Side-chain replacements in an antibody Fv against a Vibrio Tudor domain

An asparagine at the end of a short helix, just ahead of a phenylalanine and a proline, marked this site on the hypervirulence associated protein TUDOR domain-containing protein from Vibrio. The binder was an antibody Fv. All structures and binding outcomes here were estimated computationally, and none was measured.

Target sequence: MKTKRKAEDFKVDQKVSWTSQARGAVTKKSGKVVAIKPVGITSSAYAKANFPNHAKMFDGHLDSRKVTLLVEVPNGNAKPKLYLPYPSTLKDED

Starting Fv: VH: QVQLVQSGAEVKKPGSSVKVSCKASGGTFRYFAIHWVRQAPGQGLEWMGGIILSSGTTDYNQRFKGRVTITADESTSTAYMELSSLRSEDTAVYYCARTLAVGSPIDALRYWGQGTLVTVSS VL: DIVMTQTPLSLSVTPGQPASISCRSSQSLVNSRGASLLHWYLQKPGQSPQLLIYFAWPQLDGVPDRFSGSGSGTDFTLKISRVEAEDVGVYYCMQSLQTPYTFGQGTKLEIK

Modelled complex:
């Protein structure tokens, strides 16, 4: 039953979390899937067109040949942040 | 490479019904929406309705006022459109199309079937 | 229903010359995120429609660079910088902001 999830296995509005490591620190991020980018366009162009008012925090591949998840993380009163986590790193949150 | 293959052309009499199928292949048939768009001869495009395959949730253009029923069979990755009480003005090519983004029923129509000609004549 | 109005309805162009197609909506197509839900399709003779431009300006892989989209709100433009014979067909704009989805009337592009 443990199959590696692909981006296509997620839904818009699904709540997720993941951990990342920078400068030896591990941080947890929690957010909401806001889009599943199809093949045929770069993540940069897709995000610019679909999410013009988000801060783009790209942690993943920008390759037009890949389906990628776009995850929104709140940022207080500032522009919400937009991340591209690998689907395999995500945990579901209810 | 997503591919949508529709059932063949049909000739129908006024007052009857038609059911057109649309089989999706070449991708994950999970959180996609399938939409139906028709085109009468020499005319433009008209959206009829759509279905989210995983949930069965439907939405219809009110112009068809209950004459259209859209269904799906997730196990065969197939959507169906049934149009009842056919009239001569229902003569058209009927297209199925799949949305661009996964899980978005109101997005661009990226992938299109080959179309199914339905001719309604007495 | 959101009404989509295309101009011109018909266009005859000498090969190598530019072409411009306008699409206007009866209300703003900007969603809560600030994106414009306006898409452009080409239907070549005898073929199904094909998606060229979505969300007003980005194009898909395989769409020639001579196609560009612009605009926001209620006014949108599709431009072809140098028309080629393969560009013949009917161009449609479509809104996906709310159901029913609605298309413009179409602009038929022909070569002189």
């Amino acid at each position: 039953m443990k199959t590696k999830r692909k981006a296509e296995d997620f839904k818009v509005d699904q709540k997720v979390s993941w951990t990342s490591q920078a400068r030896g620190a591990v941080t947890k991020k929690s957010g909401k899937v806001v889009a599943i980018k199809p093949v045929g366009i770069t993540s940069s162009a897709y995000a610019k067109a679909n999410f013009p008012n988000h801060a783009k925090m790209f942690d993943g591949h920008l390759d037009s040949r890949k389906v990628t998840l776009l995850v929104e993380v709140p940022n207080g009163n500032a522009k919400p942040k937009l991340y591209l986590p690998y689907p395999s790193t995500l945990k579901d949150e209810d | 490479q997503v591919q949508l293959v529709q059932s063949g052309a049909e000739v129908k009499k006024p007052g009857s019904s038609v059911k057109v199928s649309c089989k999706a292949s070449g991708g994950t048939f999970r959180y996609f929406a399938i939409h139906w768009v028709r085109q009468a001869p020499g005319q433009g495009l008209e959206w009829m309705g759509g279905i989210i395959l995983s949930s069965g949730t439907t939405d219809y253009n009110q112009r068809f006022k209950g004459r259209v029923t859209i269904t799906a069979d997730e196990s065969t990755s197939t959507a169906y459109m049934e149009l009842s009480s056919l009239r001569s003005e229902d003569t058209a090519v009927y297209y199925c199309a799949r949305t661009l983004a996964v899980g978005s029923p109101i997005d661009a129509l990226r992938y299109w079937g080959q179309g199914t000609l339905v001719t309604v004549s007495s | 229903d959101i009404v989509m109005t295309q101009t011109p309805l018909s266009l005859s162009v000498t090969p190598g010359q530019p072409a411009s197609i306008s699409c206007r909506s009866s209300q703003s197509l900007v969603n809560s995120r600030g994106a414009s839900l306006l898409h452009w399709y080409l239907q070549k003779p005898g073929q199904s429609p094909q998606l060229l431009i979505y969300f007003a300006w980005p194009q898909l892989d395989g769409v020639p660079d001579r196609f560009s989209g612009s605009g926001s709100g209620t006014d949108f433009t599709l431009k072809i910088s140098r028309v080629e014979a393969e560009d013949v067909g009917v161009y449609y704009c479509m809104q996906s902001l709310q159901t029913p989805y609605t298309f413009g009337q179409g602009t038929k592009l022909e070569i002189k």

Numbering runs sequentially along each chain, with no antibody scheme. In the starting model, the light chain covered that asparagine, target Asn50, along with its helix and the flanking loops. The heavy chain met target Glu8 through Lys11, Pro38 and Val39. Each candidate was made from the best design so far, called the working design, and compared with it.

Candidate 1 combined heavy-chain Asp107 to Met with light-chain Ala35 to Leu. The aspartate had grazed target Tyr46, and the alanine had rested on target Asn50. In silico, the pair lowered affinity sharply. No reliable bound arrangement emerged, and the loss could not be assigned to either replacement from this candidate alone.

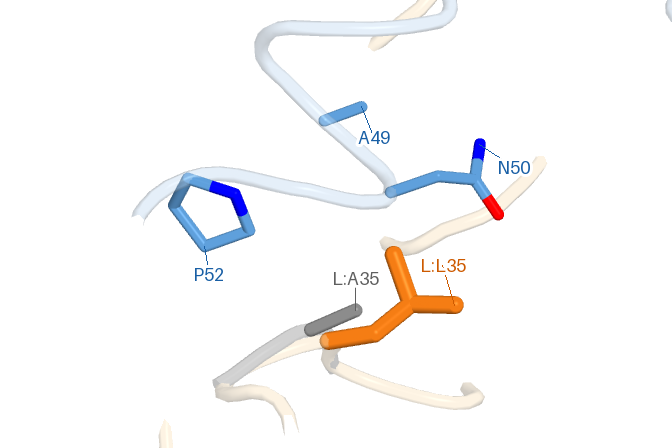
Light-chain Ala35 to Leu, overlaid on the earlier pose near target Ala49, Asn50 and Pro52, with the old side chain gray, the new one orange and the target's residues blue. Throughout, dashed lines are the polar contacts of just the one model drawn; the text goes by what most predictions agree on, which may be fewer bonds.

Candidate 2 changed light-chain Leu60, which just brushed target Gly40, to Thr. Relative to the working design, predicted affinity was lowered. The modelled complex was too uncertain to read, and such a faint original contact did not explain the drop.

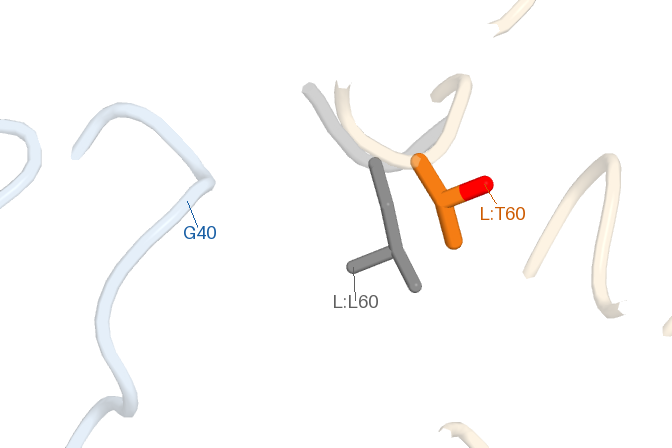
Light-chain Leu60 to Thr beside target Gly40.

Candidate 3 took heavy-chain Val102 to Met in CDR-H3, where the valine had scarcely reached target Val12. Checked in silico, it looked like an upgrade and was carried forward. The methionine lay against target Glu8 and Ile36, suggesting that a longer, flexible side chain could cover surface beyond the reach of valine. Elsewhere, light-chain Phe55 gained contact with target Ala49, while heavy-chain Tyr31 lost target Phe10.

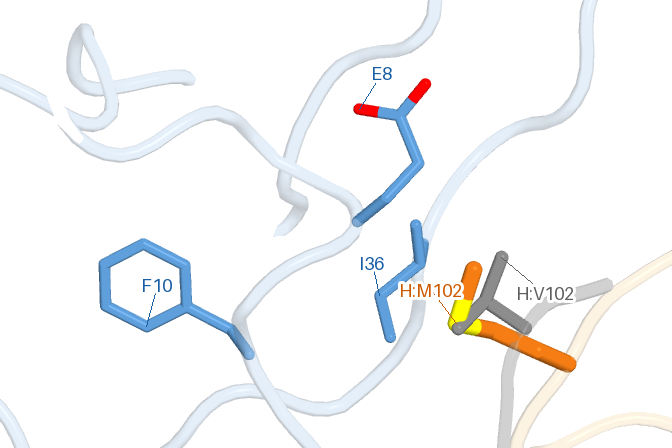
Heavy-chain Val102 to Met with target Glu8, Phe10 and Ile36.

Candidate 4 was heavy-chain Ala101 to Trp, at a position lightly touching target Ile36, Pro38 and Tyr46. With this replacement in place, the complex was expected to be much less stable. The model gave no dependable placement, plausibly because an indole ring could not fit where a methyl group had sat.

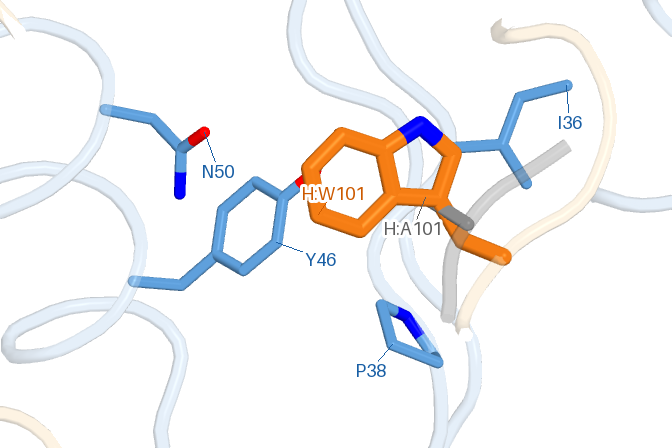
Heavy-chain Ala101 to Trp among target Ile36, Pro38, Tyr46 and Asn50.

Candidate 5 put light-chain Leu60 to Thr into the methionine-bearing working design, where the leucine still skimmed target Gly40. With threonine, computed binding came out weaker. Thr60 held no lasting target contact, light-chain Tyr54 lost target Tyr46, and light-chain Asp61 lost its hydrogen bonds to target Gly40 and Ser64. The leucine may therefore have helped position its neighbours in and around CDR-L2.

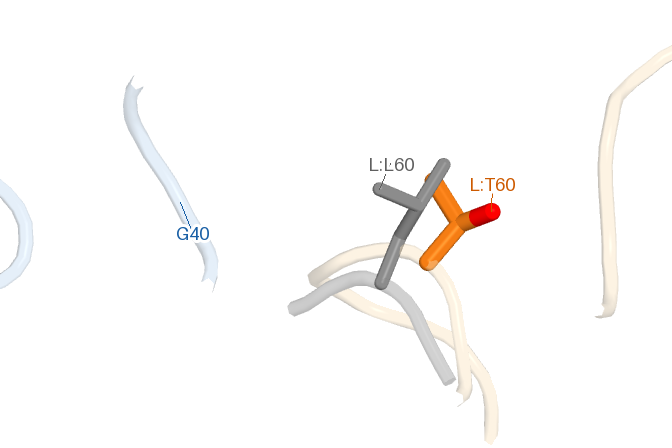
Light-chain Leu60 to Thr next to target Gly40.

Candidate 6 paired heavy-chain Leu53 to Pro with heavy-chain Met102 to Tyr. The leucine had no persistent target contact, while the methionine met target Glu8 and Ile36. In silico, the combination lowered affinity. Pro53 also stayed clear of the target, and Tyr102 kept Ile36 but traded Glu8 for Phe10 and Lys11. The rigid ring may have fitted less well, or proline may have distorted CDR-H2; the effects were not separable.

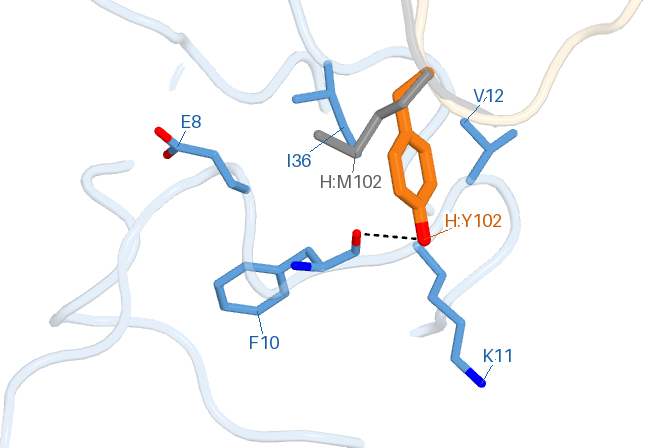
Heavy-chain Met102 to Tyr with target Glu8, Phe10, Lys11 and Ile36.

Candidate 7 changed heavy-chain Tyr31 to Lys in CDR-H1, where the tyrosine leaned on target Lys11. Predicted affinity rose relative to the working design, and the replacement was kept. The new lysine hydrogen-bonded to the backbone of target Glu8 and Phe10. Its ammonium group probably suited those carbonyl oxygens better than the ring had, perhaps helped by the nearby negative charges of target Glu8 and Asp9.

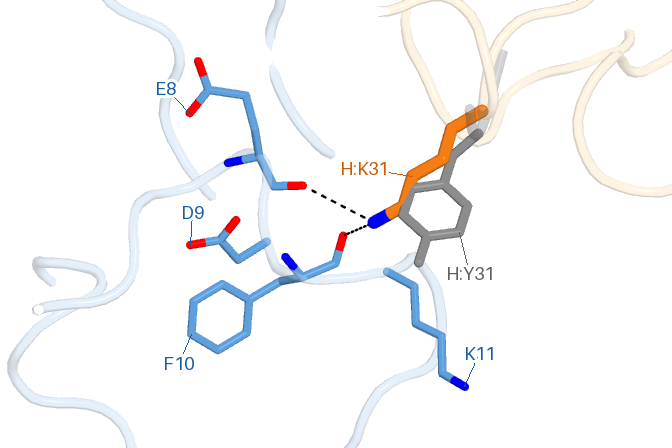
Heavy-chain Tyr31 to Lys alongside target Glu8, Asp9, Phe10 and Lys11.

Candidate 8 was light-chain Leu60 to Met, at the glancing contact with target Gly40. On a computational check it looked like a wash, so leucine stayed. The methionine settled against Gly40, and light-chain Arg33 gained a hydrogen bond to target Asn50, without net benefit. Either long nonpolar side chain apparently gave support that the short, polar threonine could not.

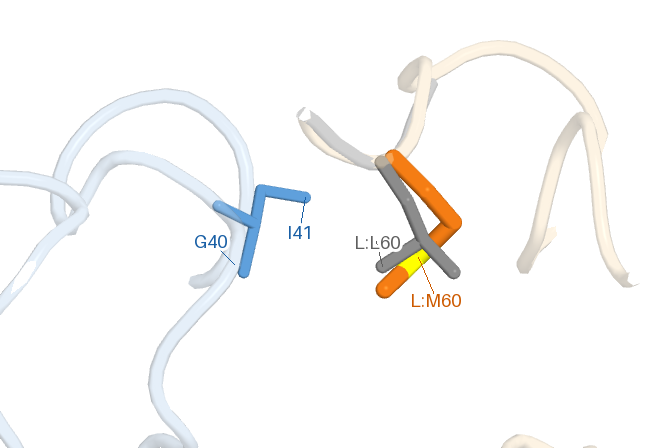
Light-chain Leu60 to Met near target Gly40 and Ile41.

Candidate 9 took heavy-chain Ala101, by then resting against target Pro38, to Leu. Once the binder acquired leucine, the complex was predicted to be far less stable. No trustworthy binding mode was found. Taken with the tryptophan result, this suggested a space too tight for larger side chains, even hydrophobic ones.

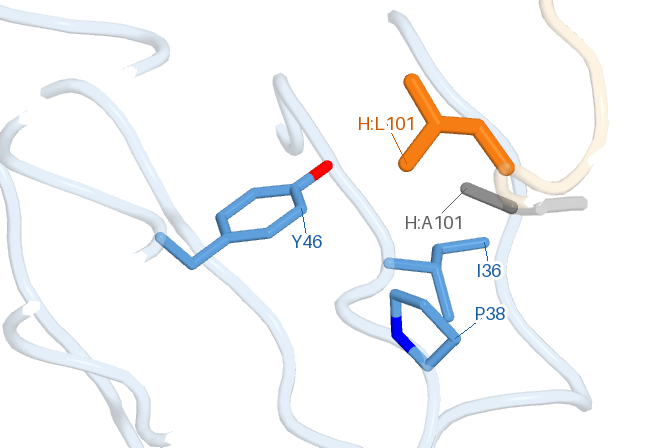
Heavy-chain Ala101 to Leu among target Ile36, Pro38 and Tyr46.

Candidate 10 carried light-chain Ala35 to Leu alone, at the CDR-L1 contact with target Asn50. With leucine, modelled binding came out much weaker than for the working design. The Fv could not be placed reliably, probably because the extra bulk crowded the end of the target helix. This replacement could thus have accounted for candidate 1, though the effect of heavy-chain Met107 remained unknown.

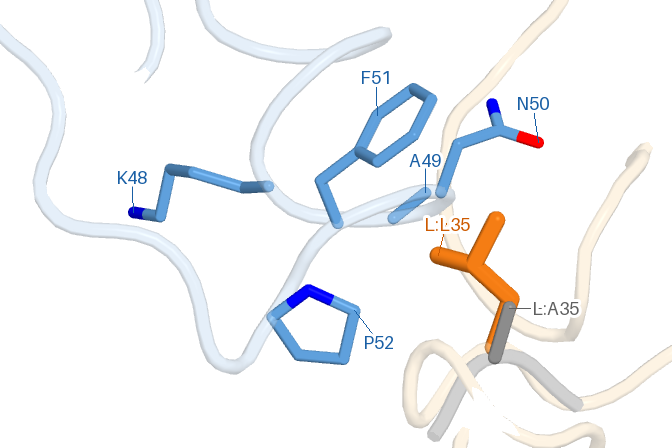
Light-chain Ala35 to Leu, overlaid on the earlier pose beside target Lys48 through Pro52.

Candidate 11 combined light-chain Arg33 to Gln with light-chain Pro58 to Trp. The arginine had hydrogen-bonded to the backbone of target Asn50, lain against Phe51, and bonded to Asn53 through its own backbone. The proline had nestled against target Ile41 and Ala49. In silico, affinity fell steeply. No credible complex remained to inspect; lost arginine contacts, an oversized tryptophan or both could have been responsible.

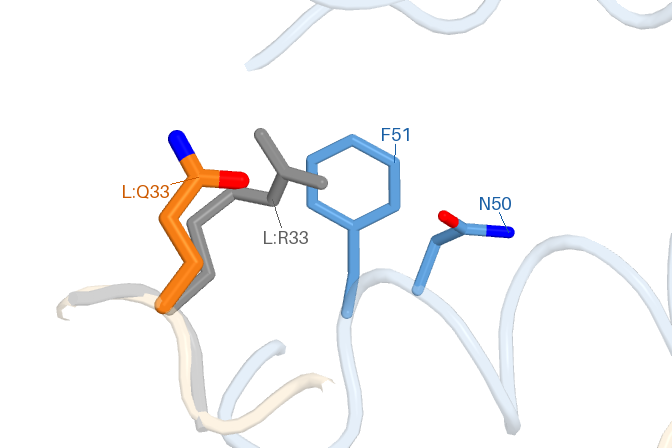
Light-chain Arg33 to Gln, overlaid on the earlier pose with target Asn50 and Phe51.

Candidate 12 joined heavy-chain Gly103 to Asp with heavy-chain Ile106 to His. The glycine had only grazed target Val12, and the isoleucine had no consistent target contact. Against the working design, predicted affinity was raised, and both replacements were carried forward. Asp103 pressed against target Lys11 and Val12 and hydrogen-bonded to the Val12 backbone, while His106 found no stable partner on the target. A carboxylate accepting a backbone NH near a lysine offered a plausible explanation, but neither replacement was made alone.

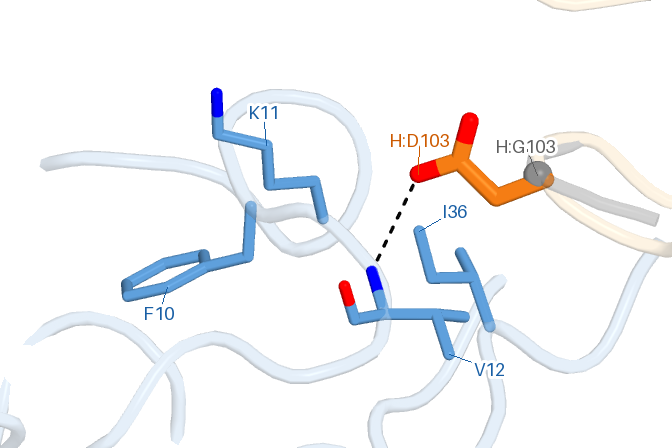
Heavy-chain Gly103 to Asp with target Phe10, Lys11, Val12 and Ile36.

Candidate 13 was light-chain Ala35 to Tyr, with the alanine still seated on target Asn50. Checked in silico, it looked like a major downgrade. As with leucine, the model reached no convincing arrangement, consistent with little spare room against the helix end.

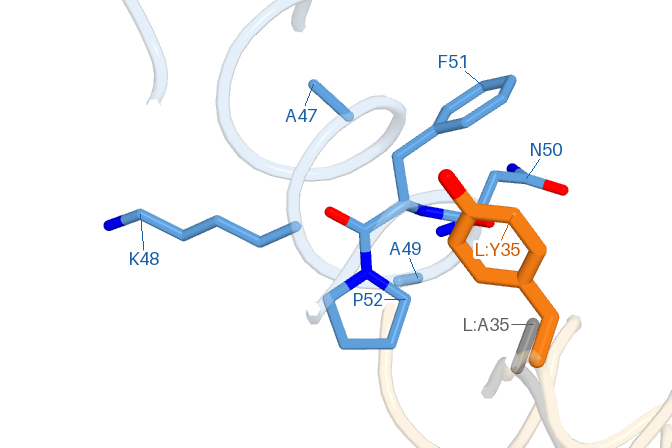
Light-chain Ala35 to Tyr, overlaid on the earlier pose beside target Ala47 through Pro52.

Candidate 14 changed heavy-chain Asp103 to Lys, reversing the charge of the residue that touched target Lys11 and bonded to the Val12 backbone. With lysine installed, the complex was expected to be far less stable. Lys103 made no sustained target contact, and heavy-chain Lys31 lost its bond to target Phe10, although heavy-chain Arg110 gained one to the backbone of target Val39. Lysine's side chain cannot accept the hydrogen bond that aspartate did, and target Lys11 may also have repelled it.

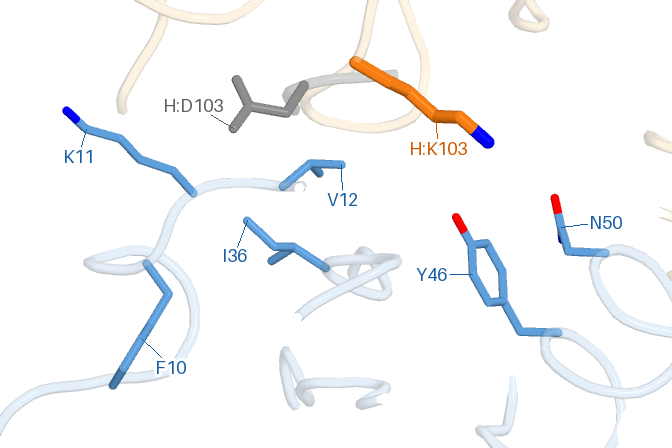
Heavy-chain Asp103 to Lys near target Phe10, Lys11, Val12 and Ile36.

Candidate 15 took light-chain Asp61 to Tyr. The aspartate had sat against target Gly40, shared a backbone-to-backbone hydrogen bond with it, and bonded to target Ser64. With tyrosine, computed binding came out about equal, and the working design stood. Both Gly40 interactions survived while the Ser64 bond disappeared, suggesting that the latter contributed little.

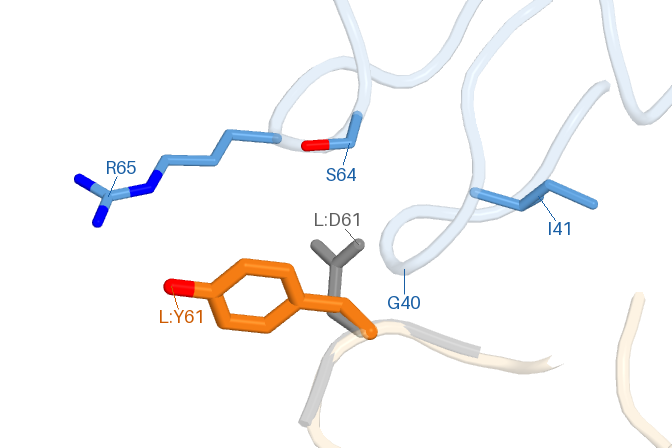
Light-chain Asp61 to Tyr with target Gly40, Ile41, Ser64 and Arg65.

Candidate 16 was light-chain Trp57 to Leu, where the indole had spread over target Ala45, Lys48 and Ala49. In silico, the replacement lowered affinity. Leucine kept no regular contact with the target. A helix face made of alanine methyls and a lysine's aliphatic stem probably called for a broader side chain.

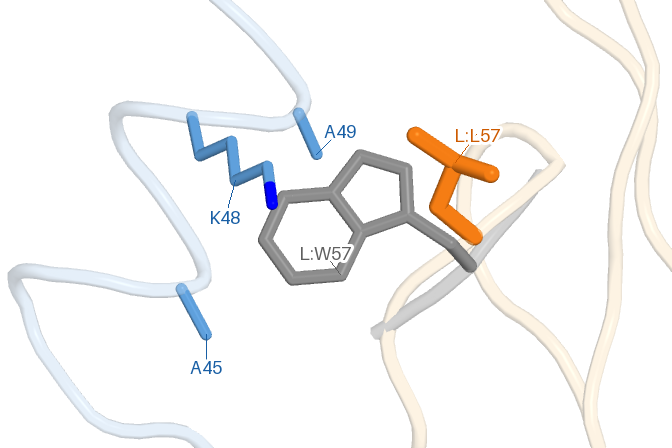
Light-chain Trp57 to Leu facing target Ala45, Lys48 and Ala49.

Candidate 17 changed light-chain Arg33, which engaged target Asn50, Phe51 and Asn53, to Gly. Relative to the working design, predicted affinity was greatly lowered. The bound geometry became uncertain. Glycine removed the side chain that had reached Asn50 and Phe51, and it may also have loosened CDR-L1. The glutamine in candidate 11 might likewise have fallen short of arginine's reach.

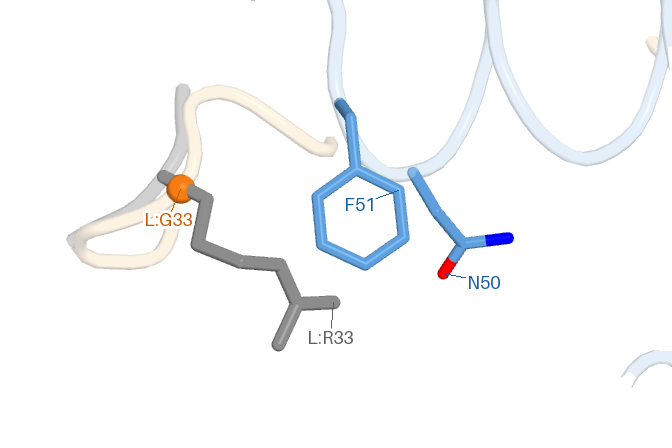
Light-chain Arg33 to Gly, overlaid on the earlier pose with target Asn50 and Phe51.

Candidate 18 was light-chain Asp61 to Ser, at the contacts with target Gly40 and Ser64. Checked computationally, it looked like an even trade, and aspartate stayed. Serine preserved the packing and backbone bond with Gly40 but lacked the Ser64 bond. Since aspartate, tyrosine and serine fared alike, this position seemed to work mainly through its backbone.

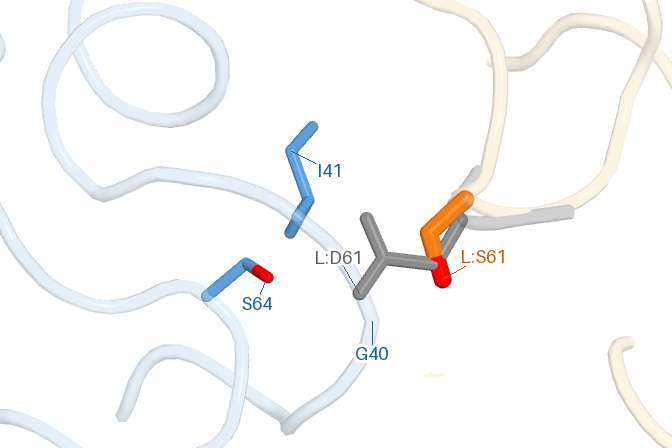
Light-chain Asp61 to Ser with target Gly40, Ile41 and Ser64.

The best design overall was candidate 12, carrying heavy-chain Tyr31 to Lys, Val102 to Met, Gly103 to Asp and Ile106 to His, with the light chain unchanged. Its predicted binding was far better than that of the starting Fv, and its interface was modelled with confidence.

Final Fv: VH: QVQLVQSGAEVKKPGSSVKVSCKASGGTFRKFAIHWVRQAPGQGLEWMGGIILSSGTTDYNQRFKGRVTITADESTSTAYMELSSLRSEDTAVYYCARTLAMDSPHDALRYWGQGTLVTVSS VL: DIVMTQTPLSLSVTPGQPASISCRSSQSLVNSRGASLLHWYLQKPGQSPQLLIYFAWPQLDGVPDRFSGSGSGTDFTLKISRVEAEDVGVYYCMQSLQTPYTFGQGTKLEIK

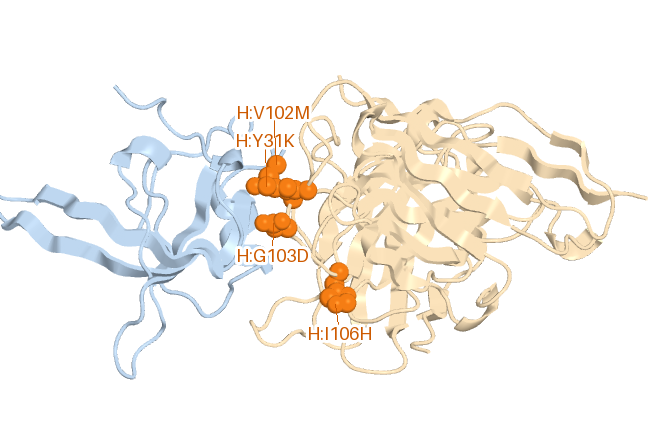
The whole final complex, with the target pale blue, the binder pale orange and the side chains that differ from the start as orange spheres.

On the heavy chain, the predictions favored side chains that paired with exposed target backbone: lysine at 31 for target Glu8 and Phe10, and aspartate at 103 for target Val12, although that aspartate arrived together with heavy-chain His106. They also favored a flexible, nonpolar methionine at heavy-chain 102 against target Glu8 and Ile36, and a small alanine at 101, which shared target Pro38 with heavy-chain Leu100.

On the light chain, they favored arginine at 33 and alanine at 35 around target Asn50, a broad aromatic at 57 over the helix, and leucine or methionine at 60. Light-chain position 61 tolerated quite different side chains, all of which kept the backbone bond to target Gly40. Light-chain Tyr54, Phe55 and Pro58 supplied further packing but were never varied alone. The choices to avoid, according to these predictions, were bulk at heavy-chain 101 or light-chain 35, a positive charge at heavy-chain 103, threonine at light-chain 60, and trimming light-chain Arg33 or Trp57.